# Study guide: an antibody Fv against a KTSC domain-containing protein

The target is a KTSC domain-containing protein from Thermodesulfobacteriota, and the binder is an antibody Fv.

Target sequence: MRKYANFHGNSGVSEFLPAEDSITVQFKDDDKLYVYSYAITGKQHVDLMKSFAAAGRGLSTYIAKNKSMLKFSIEF

Starting antibody, heavy and light variable domains: VH: EVQLVQSGAEVKKPGESLKISCKGSGYTDTYYSDGWVRQMPGKGLEWMGIIFANIGYLRYSPSFQGQVTISADKSISTAYLQWSSLKASDTAMYYCARDIRRQGEPPKEIWGQGTMVTVSS VL: DIQMTQSPSTLSASVGDRVTITCRASQSISNSLAWYQQRPGKAPKLLIYKASSLQSGVPSRFSGSGSGTEFTLTISSLQPDDFATYYCQHNGYSSYPHTFGQGTKVEIK

Folding the sequences together gives this model.
């Protein structure tokens, strides 16, 4: 897991882990891992989330804005 | 039909290397994690670490960090536990446990039968 | 590290008895707690996840309760197959190691 830079300082995302066909997200104050995958979430969503995660901004806004469309594959 | 099969019992001498395996079968899901648990003779369960190979996730208990290597080959549904130099204190039963999850379903946890490792002169 | 303390360490009970085992975490783990059963010579078996959710295939005489730091496993009417050692474990992904309690051995009287 990589620490999310959180340049705006108000993100609910603490850490993330990109993989070839997924991104795993950990939220602040949450003991679970959320896996967003090409197969379940969709490639376009996953790739945008990876881009926001790497930039350290926009990830939690994107998740909140698209919550009804962002199905996750696995909650651990 | 869904099974998690561990490699056979091992009798070793101190200083030898060892790699034991944990292979899954009977399912098609690609998202799972594998945990390793030690149980010394007559003692309780000790969590060693977890690997989630599909997402590149790996964590060790501090007590086992640097003492063992946890790895996986997801193409054959197999996790590994490895020592570069065994000690007599490594004598124990070693279990693997696989957590297979699908969205919206209860967790499915499968345990291997255990691998007994005996390390003595 | 989060320490998990079980009590009692051993208990003797008769078939039909109500059995209660407690587990205390050294700091809050919310509901990230599992209960396991281990029979002699067998691998552990998951009974309860998320403190109170019954695993598929586990008899309804098993129940779990609690949150935060104090948790309870209850067997409402002990059966012959319930002779085993029971472990609690915290398993939140933000807190490592996923420590087991020291175990509670349930013996037939």
């Amino acid at each position: 897991m990589r620490k999310y830079a959180n340049f705006h300082g108000n993100s609910g995302v603490s850490e993330f882990l990109p993989a070839e066909d997924s991104i795993t997200v950990q939220f602040k104050d949450d003991d679970k891992l959320y896996v967003y995958s090409y197969a379940i979430t969709g490639k376009q969503h996953v790739d945008l989330m990876k881009s926001f995660a790497a930039a350290g901004r926009g990830l939690s806004t994107y998740i909140a804005k698209n919550k009804s469309m962002l199905k996750f594959s696995i909650e651990f | 039909e869904v099974q998690l099969v561990q490699s056979g019992a091992e009798v070793k001498k101190p200083g030898e290397s060892l790699k034991i395996s944990c292979k899954g079968s009977g399912y098609t899901d690609t998202y799972y994690s594998d945990g390793w648990v030690r149980q010394m003779p007559g003692k309780g369960l000790e969590w060693m670490g977890i690997i989630f190979a599909n997402i590149g996730y790996l964590r060790y208990s501090p007590s086992f960090q640097g003492q063992v290597t946890i790895s996986a080959d997801k193409s054959i549904s197999t996790a590994y536990l490895q020592w570069s130099s065994l000690k007599a204190s490594d004598t124990a039963m070693y279990y693997c446990a696989r957590d297979i999850r699908r969205q919206g379903e209860p967790p499915k946890e499968i345990w291997g039968q255990g691998t007994m490792v005996t390390v003595s002169s | 590290d989060i320490q998990m303390t079980q009590s009692p360490s051993t208990l003797s009970a008769s078939v039909g008895d109500r059995v209660t085992i407690t587990c205390r975490a050294s700091q809050s783990i919310s509901n990230s707690l599992a209960w396991y059963q281990q029979r002699p010579g067998k691998a552990p078996k998951l009974l309860i996840y998320k403190a109170s959710s019954l695993q598929s295939g586990v008899p309804s005489r098993f129940s779990g309760s609690g949150s935060g730091t104090e948790f309870t496993l209850t067997i409402s009417s002990l059966q012959p197959d319930d002779f085993a050692t029971y472990y609690c474990q915290h398993n939140g992904y933000s807190s490592y190691p996923h420590t087991f309690g020291q175990g509670t051995k349930v013996e037939i009287k």

Numbering runs sequentially along each chain shown, so it is not a standard antibody scheme. The prefixes H: and L: mark the binder's heavy and light chains; residues without a prefix belong to the target.

All structures and outcomes here are computed, and no experiment has confirmed them.

The site is a greasy patch of strand residues, including Leu17, Leu33, Val35, Ile74 and Phe76, edged by charged Asp21, Asp31, Lys32, Lys71 and Glu75. In the starting antibody, H:Tyr31 covers Val35 and Ile74, H:Phe52 meets Phe76, H:Ile55 meets Thr24 and Val35, and H:Tyr57 covers Met1, Leu17 and Leu33. H:Asp99 lies against Phe76. H:Arg101 contacts Ile74 and Phe76 while its side chain hydrogen-bonds to the backbone of Glu75, and H:Gln103 does the same with the backbone of Phe72. On the light chain, L:Tyr93 pairs backbone to backbone with Asp31 and touches Leu33 and Phe76, L:Ser94 rests on Asp31, and L:Lys50 sits near Lys32, a like charge.

Each candidate is compared with the parent sequence, the best design so far, and replaces it only if it is predicted to be better.

## H:Y31I + H:Y57S + L:S94P

Suppose H:Y31I + H:Y57S + L:S94P were introduced into the binder. What would happen to its binding?

It would probably weaken, by prediction, so the parent sequence stays. Two heavy-chain tyrosines that cover the greasy patch become smaller, and the serine beside Asp31 becomes proline. No dependable new interface is predicted. Lost aromatic surface may be the reason, but the three substitutions cannot be separated.

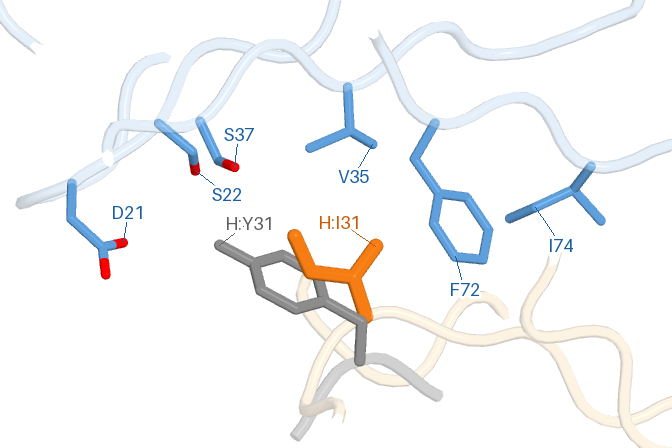
H:Y31I, with the old side chain gray, the new one orange and target residues including Val35, Ser37 and Ile74 blue. Dashes in these pictures mark polar contacts in a single prediction; only those that persist from model to model count as bonds in the text.

## H:Y31R + H:S33R + H:R101K

Does H:Y31R + H:S33R + H:R101K favour or disfavour binding to the target?

It is predicted to disfavour binding, and the parent sequence is kept. H:Tyr31 covers Val35 and Ile74, H:Ser33 only grazes Phe76, and H:Arg101 reaches the backbone of Glu75. The candidate's binding arrangement cannot be predicted with confidence. Placing charged arginine where H:Tyr31 meets greasy residues plausibly costs something, though any of the three could contribute.

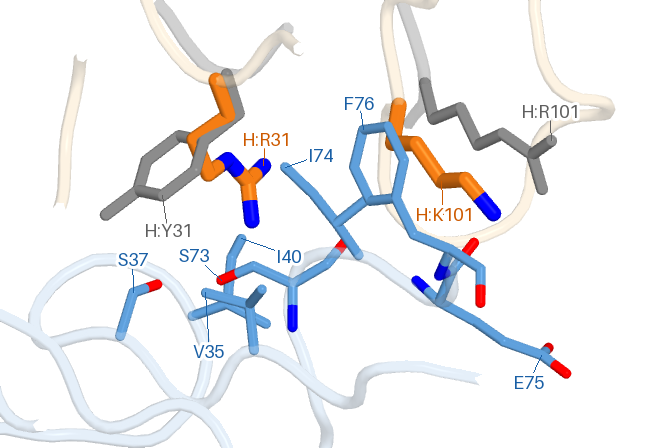
H:Y31R and H:R101K, laid onto the earlier pose, near target Val35, Ile74, Glu75 and Phe76.

## L:Y93F

Is complex formation with the target favoured or disfavoured by L:Y93F?

Disfavoured, according to the prediction; the parent sequence is unchanged. L:Tyr93 pairs with Asp31 through its backbone and touches Leu33 and Phe76 with its ring. The substitution removes only a hydroxyl, yet no reliable interface emerges. The known contacts do not explain this, since phenylalanine keeps both the ring and the backbone.

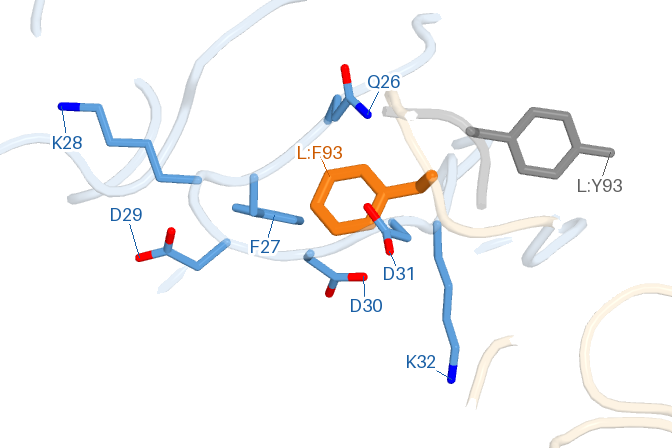
L:Y93F, laid onto the earlier pose, near target Gln26, Asp31 and Lys32.

## H:G56P + H:R102K + L:S32T

Might the H:G56P + H:R102K + L:S32T variant be expected to bind the target more poorly?

Yes, poorer binding is predicted, and the parent sequence remains. None of these positions does much in the parent: H:Gly56 brushes Leu17, L:Ser32 brushes Asp31, and H:Arg102 has no steady contact. The new interface is not predicted clearly enough to read. Proline's rigidity may disturb the loop that also carries H:Ile55 and H:Tyr57, but no single substitution can be blamed.

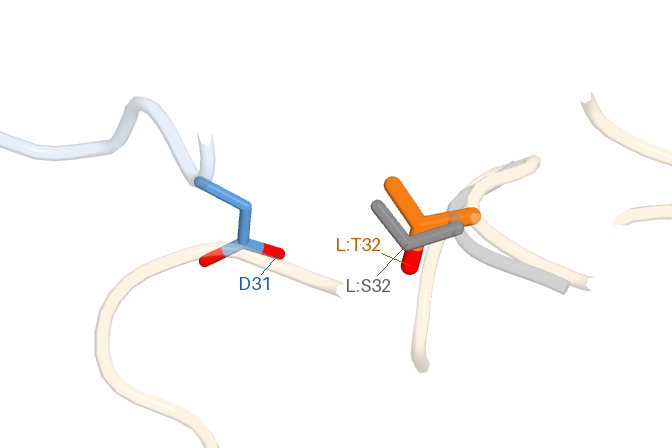
L:S32T, laid onto the earlier pose, near target Asp31.

## L:I29V

Suppose L:I29V were introduced into the binder. What would happen to its binding?

Probably little change at all, by prediction, so the substitution is not carried forward. Residue 29 skims Asp31 both before and after. The pose nevertheless shifts: H:Tyr31 gains a hydrogen bond to Asp21 and contacts with Ser37 and Phe72, while H:Phe52 loses Phe76 and H:Tyr57 loses Met1 and Leu17. These gains and losses may roughly cancel.

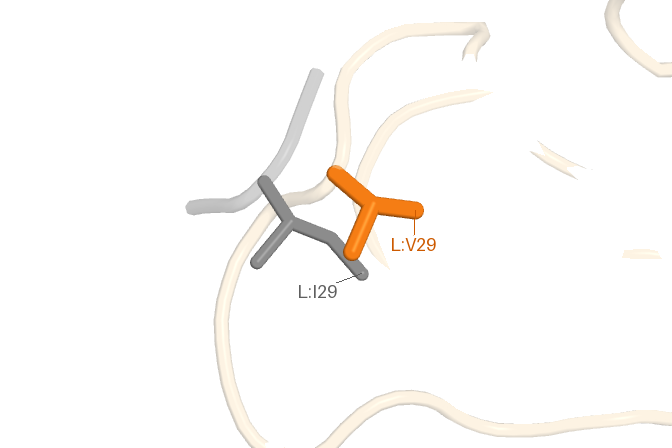
L:I29V, with no target residue close enough to be drawn.

## L:K50Y

Does L:K50Y favour or disfavour binding to the target?

It is predicted to disfavour binding, and the parent sequence stands. L:Lys50 sits near Lys32, so removing its charge ought to relieve some repulsion. Instead, the candidate yields no interface that can be trusted. The contacts do not account for this; perhaps bulky tyrosine fits poorly here.

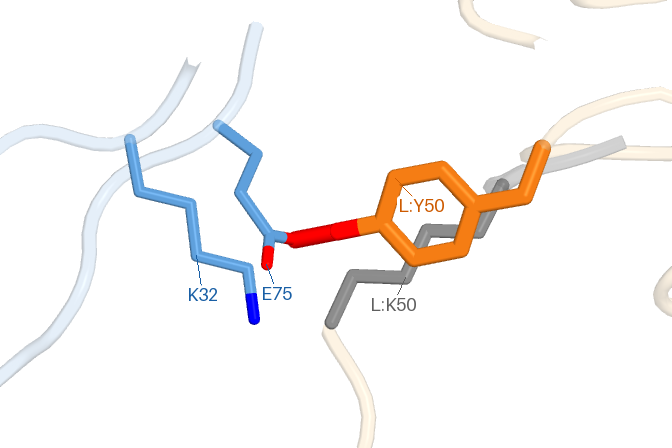
L:K50Y near target Lys32 and Glu75.

## H:Y31L + H:Y32W + L:S94Y

Is complex formation with the target favoured or disfavoured by H:Y31L + H:Y32W + L:S94Y?

Disfavoured, by prediction, and the parent sequence is retained. H:Tyr31 gives up its ring over Val35 and Ile74, H:Tyr32, which only grazes Phe76, grows larger, and so does L:Ser94 beside Asp31. The resulting contacts are too uncertain to describe. Added bulk at two positions may crowd the interface, but the combination leaves the cause open.

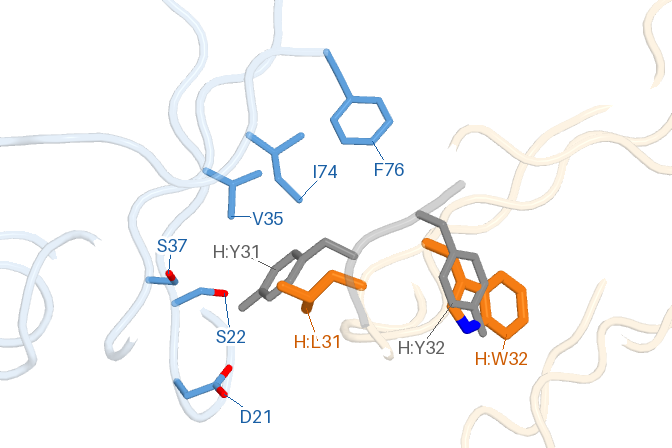
H:Y31L and H:Y32W, laid onto the earlier pose, near target Val35, Ile74 and Phe76.

## H:Y31M

Might the H:Y31M variant be expected to bind the target more poorly?

No; binding is predicted to be similar, so the parent sequence stays in place. The tyrosine touches Val35 and Ile74; the methionine keeps Val35 but loses Ile74. A long, greasy side chain apparently does much of the ring's work here.

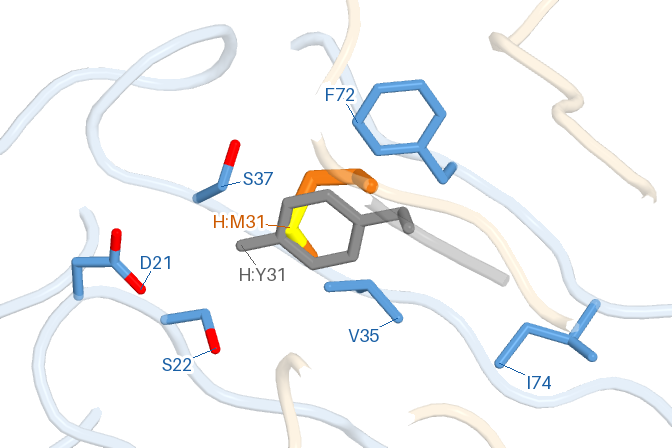
H:Y31M near target Val35, Ser37 and Ile74.

## H:F52W + H:I55V + L:K50D

Suppose H:F52W + H:I55V + L:K50D were introduced into the binder. What would happen to its binding?

It would probably weaken, by prediction, leaving the parent sequence as it was. H:Phe52 meets Phe76, H:Ile55 fills space against Thr24 and Val35, and L:Lys50 faces Lys32. Aspartate could in principle attract that lysine, yet no convincing interface is predicted. One larger and one smaller side chain on the greasy patch may upset the fit, though the three effects are not isolated.

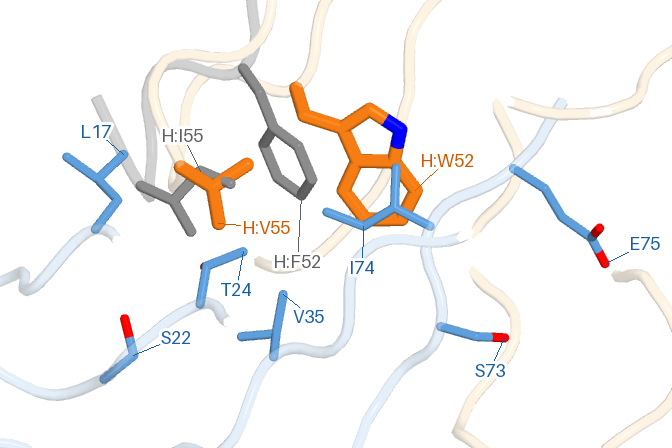
H:F52W and H:I55V near target Leu17, Thr24, Val35 and Ile74.

## L:S95K

Does L:S95K favour or disfavour binding to the target?

It is predicted to favour binding, and L:S95K enters the parent sequence. Neither the serine nor the lysine makes a steady target contact, so direct contacts do not explain the gain. A longer-range attraction between the new positive charge and acidic Asp31, which neighbouring L:Ser94 touches, is one possibility.

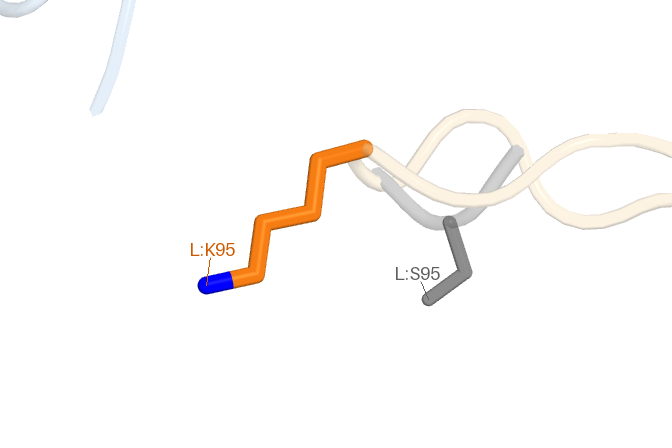
L:S95K, with the old binder laid onto the new pose and no target residue close enough to be drawn.

## H:F52L + H:Q103F + L:Y93F

Is complex formation with the target favoured or disfavoured by H:F52L + H:Q103F + L:Y93F?

Disfavoured, by prediction, so the parent sequence keeps only L:S95K. H:Phe103 gains Ile40, Lys71, Phe72 and Ser73, which the glutamine merely grazed. Elsewhere the pose shifts: H:Leu52 has no steady contact, and L:Phe93 keeps Asp31 but loses its backbone hydrogen bonds to Gln26 and Asp31. L:Ser32 also loses its hydrogen bond to Asp31. These losses may outweigh the new packing, but they cannot be assigned to one substitution.

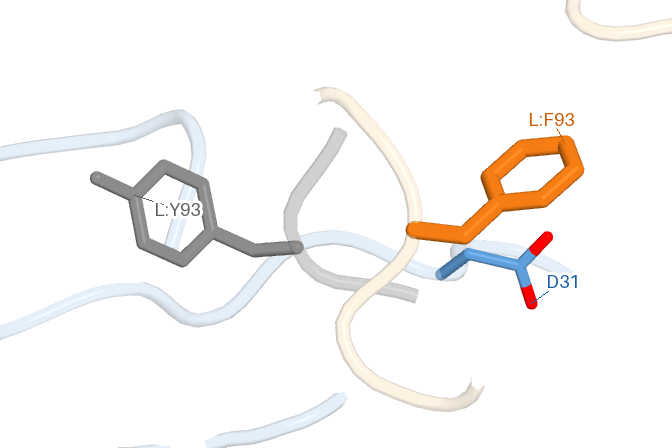
L:Y93F, with the old binder laid onto the new pose, near target Asp31.

## H:Q103F

Might the H:Q103F variant be expected to bind the target more poorly?

Yes, poorer binding is predicted, and the parent sequence does not change. Yet the phenylalanine packs against Ile40, Lys71, Phe72 and Ser73, and other heavy-chain residues gain contacts with Ser37, Ile74 and Phe76. The contacts therefore do not explain the loss. More contact is not automatically better; exchanging a polar side chain for a greasy one may carry a cost that a contact list misses.

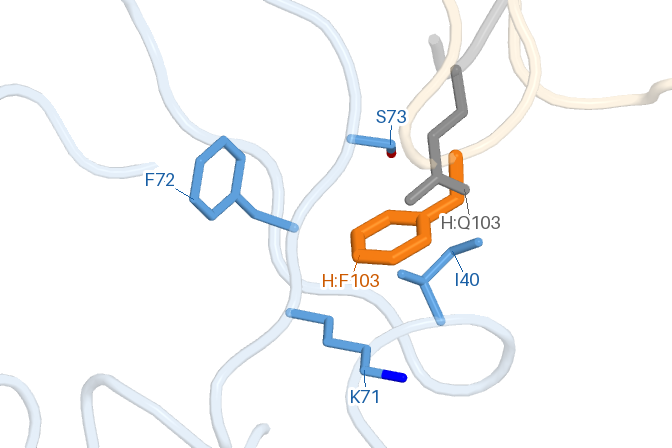
H:Q103F near target Ile40, Lys71, Phe72 and Ser73.

## L:Y93F, revisited

Suppose L:Y93F were introduced into the binder now that L:S95K is present. What would happen to its binding?

Probably little change at all, by prediction, and the parent sequence keeps its tyrosine. The backbone hydrogen bonds to Gln26 and Asp31 survive, and the ring still meets Leu33 and Phe76 while adding Ile74 and Glu75. The hydroxyl seems dispensable in this setting. The earlier, poorer result came without L:S95K, so the surrounding sequence may matter.

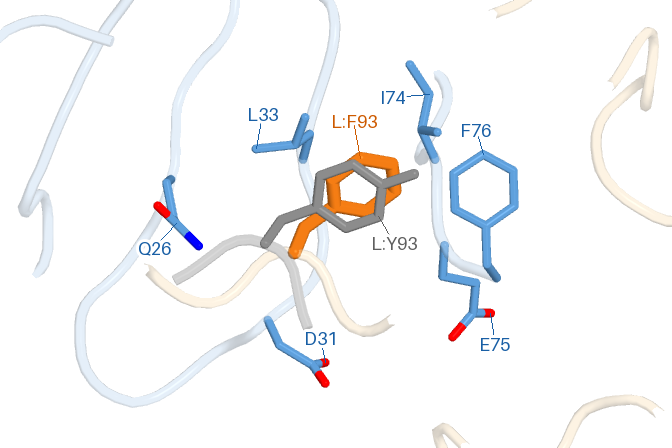
L:Y93F near target Gln26, Asp31, Leu33 and Phe76.

## L:Y93R

Does L:Y93R favour or disfavour binding to the target?

It is predicted to do neither, so it is not adopted. The arginine forms a salt bridge with Asp31 but gives up the tyrosine's backbone hydrogen bonds and its contacts with Leu33 and Phe76. Elsewhere, H:Gln103 gains Phe72 and L:Ser94 gains Leu33. Charge attraction may compensate for what is lost.

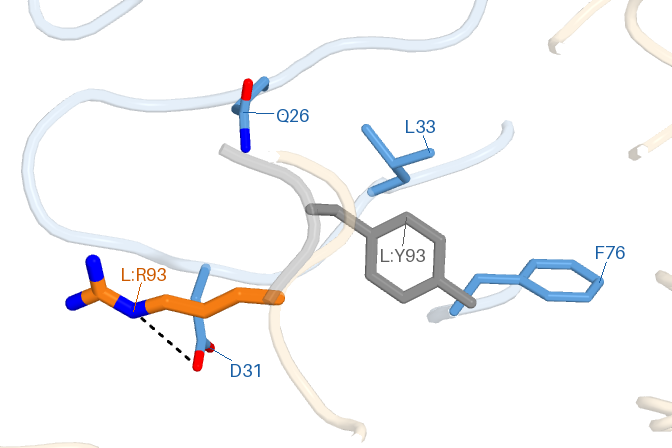
L:Y93R near target Gln26, Asp31, Leu33 and Phe76.

## H:F52L + H:Q103F + H:E105R

Is complex formation with the target favoured or disfavoured by H:F52L + H:Q103F + H:E105R?

Favoured, by a large predicted margin, and all three substitutions join L:S95K in the parent sequence. H:Leu52 keeps the contact with Phe76, H:Phe103 packs against Ile40 and Phe72, and H:Tyr31 adds Ser37. Residue 105 has no steady target contact before or after, although its charge reverses. Since H:Q103F alone is predicted to weaken binding, its benefit probably depends on its partners; which one matters remains unresolved.

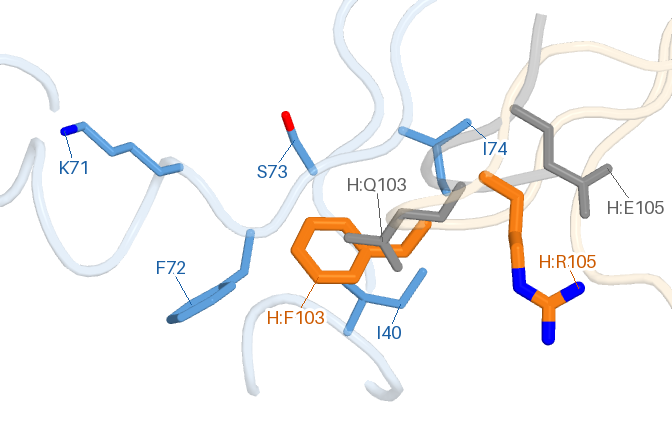
H:Q103F and H:E105R near target Ile40, Lys71, Phe72 and Ile74.

## H:Y32F + H:Y57W + H:R101F

Might the H:Y32F + H:Y57W + H:R101F variant be expected to bind the target more poorly?

Yes, much poorer binding is predicted, and the parent sequence is untouched. H:Tyr32 only skims Phe76, but H:Tyr57 covers Met1, Leu17 and Leu33, and H:Arg101 joins greasy contacts to a hydrogen bond with the backbone of Glu75. No firm interface is predicted for the candidate. Phenylalanine cannot replace the arginine's side-chain hydrogen bond, a likely but unisolated part of the loss.

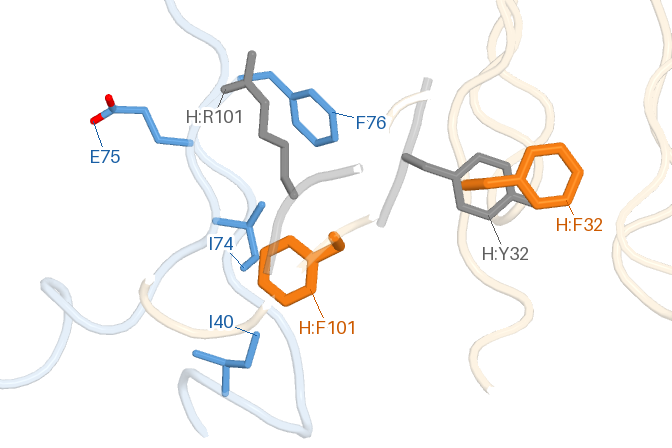
H:Y32F and H:R101F, laid onto the earlier pose, near target Ile74, Glu75 and Phe76.

## H:Y57H

Suppose H:Y57H were introduced into the binder. What would happen to its binding?

It would probably weaken severely, by prediction, and the parent sequence holds. The tyrosine lies over Met1, Leu17 and Leu33; with histidine, no trustworthy arrangement is found. Histidine is smaller and more polar, which plausibly suits this greasy pocket less well. Here the substitution stands alone, so the predicted loss belongs to this position.

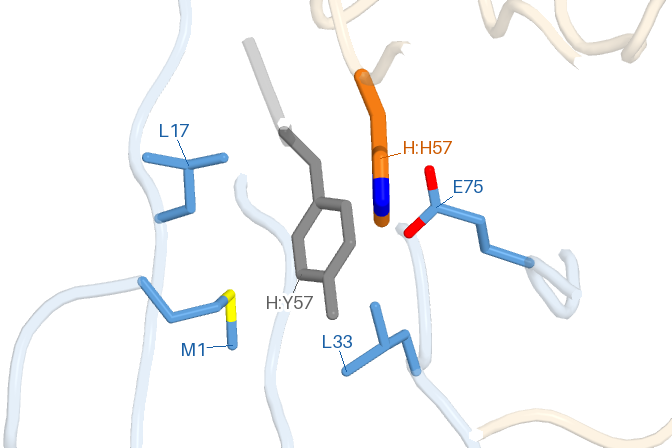
H:Y57H near target Met1, Leu17, Leu33 and Glu75.

## The resulting design

The best design overall carries L:S95K + H:F52L + H:Q103F + H:E105R. It is predicted to bind far better than the starting antibody, though its modelled interface is only moderately certain.

Final sequence: VH: EVQLVQSGAEVKKPGESLKISCKGSGYTDTYYSDGWVRQMPGKGLEWMGIILANIGYLRYSPSFQGQVTISADKSISTAYLQWSSLKASDTAMYYCARDIRRFGRPPKEIWGQGTMVTVSS VL: DIQMTQSPSTLSASVGDRVTITCRASQSISNSLAWYQQRPGKAPKLLIYKASSLQSGVPSRFSGSGSGTEFTLTISSLQPDDFATYYCQHNGYSKYPHTFGQGTKVEIK

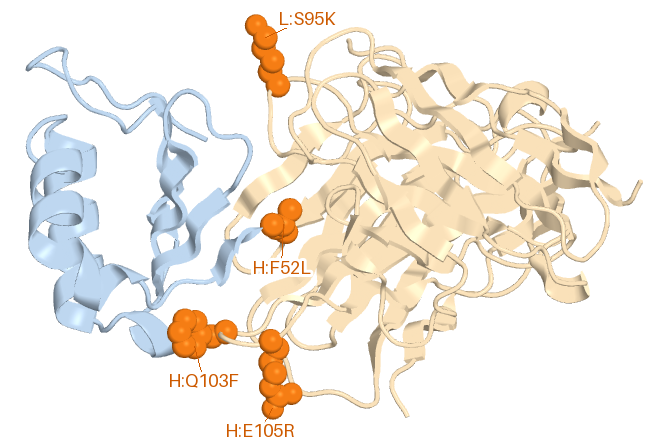
The whole final complex, with the target pale blue, the binder pale orange and the side chains that differ from the start as orange spheres.

## What this target wants from a binder

The predictions favour a heavy chain that covers the greasy strands. H:Tyr57, over Met1, Leu17 and Leu33, is the clearest position to keep: histidine alone is predicted to be very costly, and serine and tryptophan appear only in weaker combinations. At H:31, tyrosine or methionine is predicted to serve; isoleucine, leucine and arginine fare worse only in company, so their own effects stay uncertain. H:Ile55 fills the space by Thr24 and Val35, and its one replacement, valine, is likewise untested alone.

H:Arg101 offers both greasy contact and a hydrogen bond to the backbone of Glu75, which makes it sensible to retain, although lysine and phenylalanine were never isolated there. Leucine at H:52 and phenylalanine at H:103 are favoured together with arginine at H:105, not as independent rules.

On the light chain, lysine at L:95 is favoured by itself. L:93 tolerates phenylalanine or arginine once that lysine is present, and L:50 is better left as lysine than changed to tyrosine. The predictions advise against disturbing H:Tyr57, and against judging a substitution by its number of contacts alone.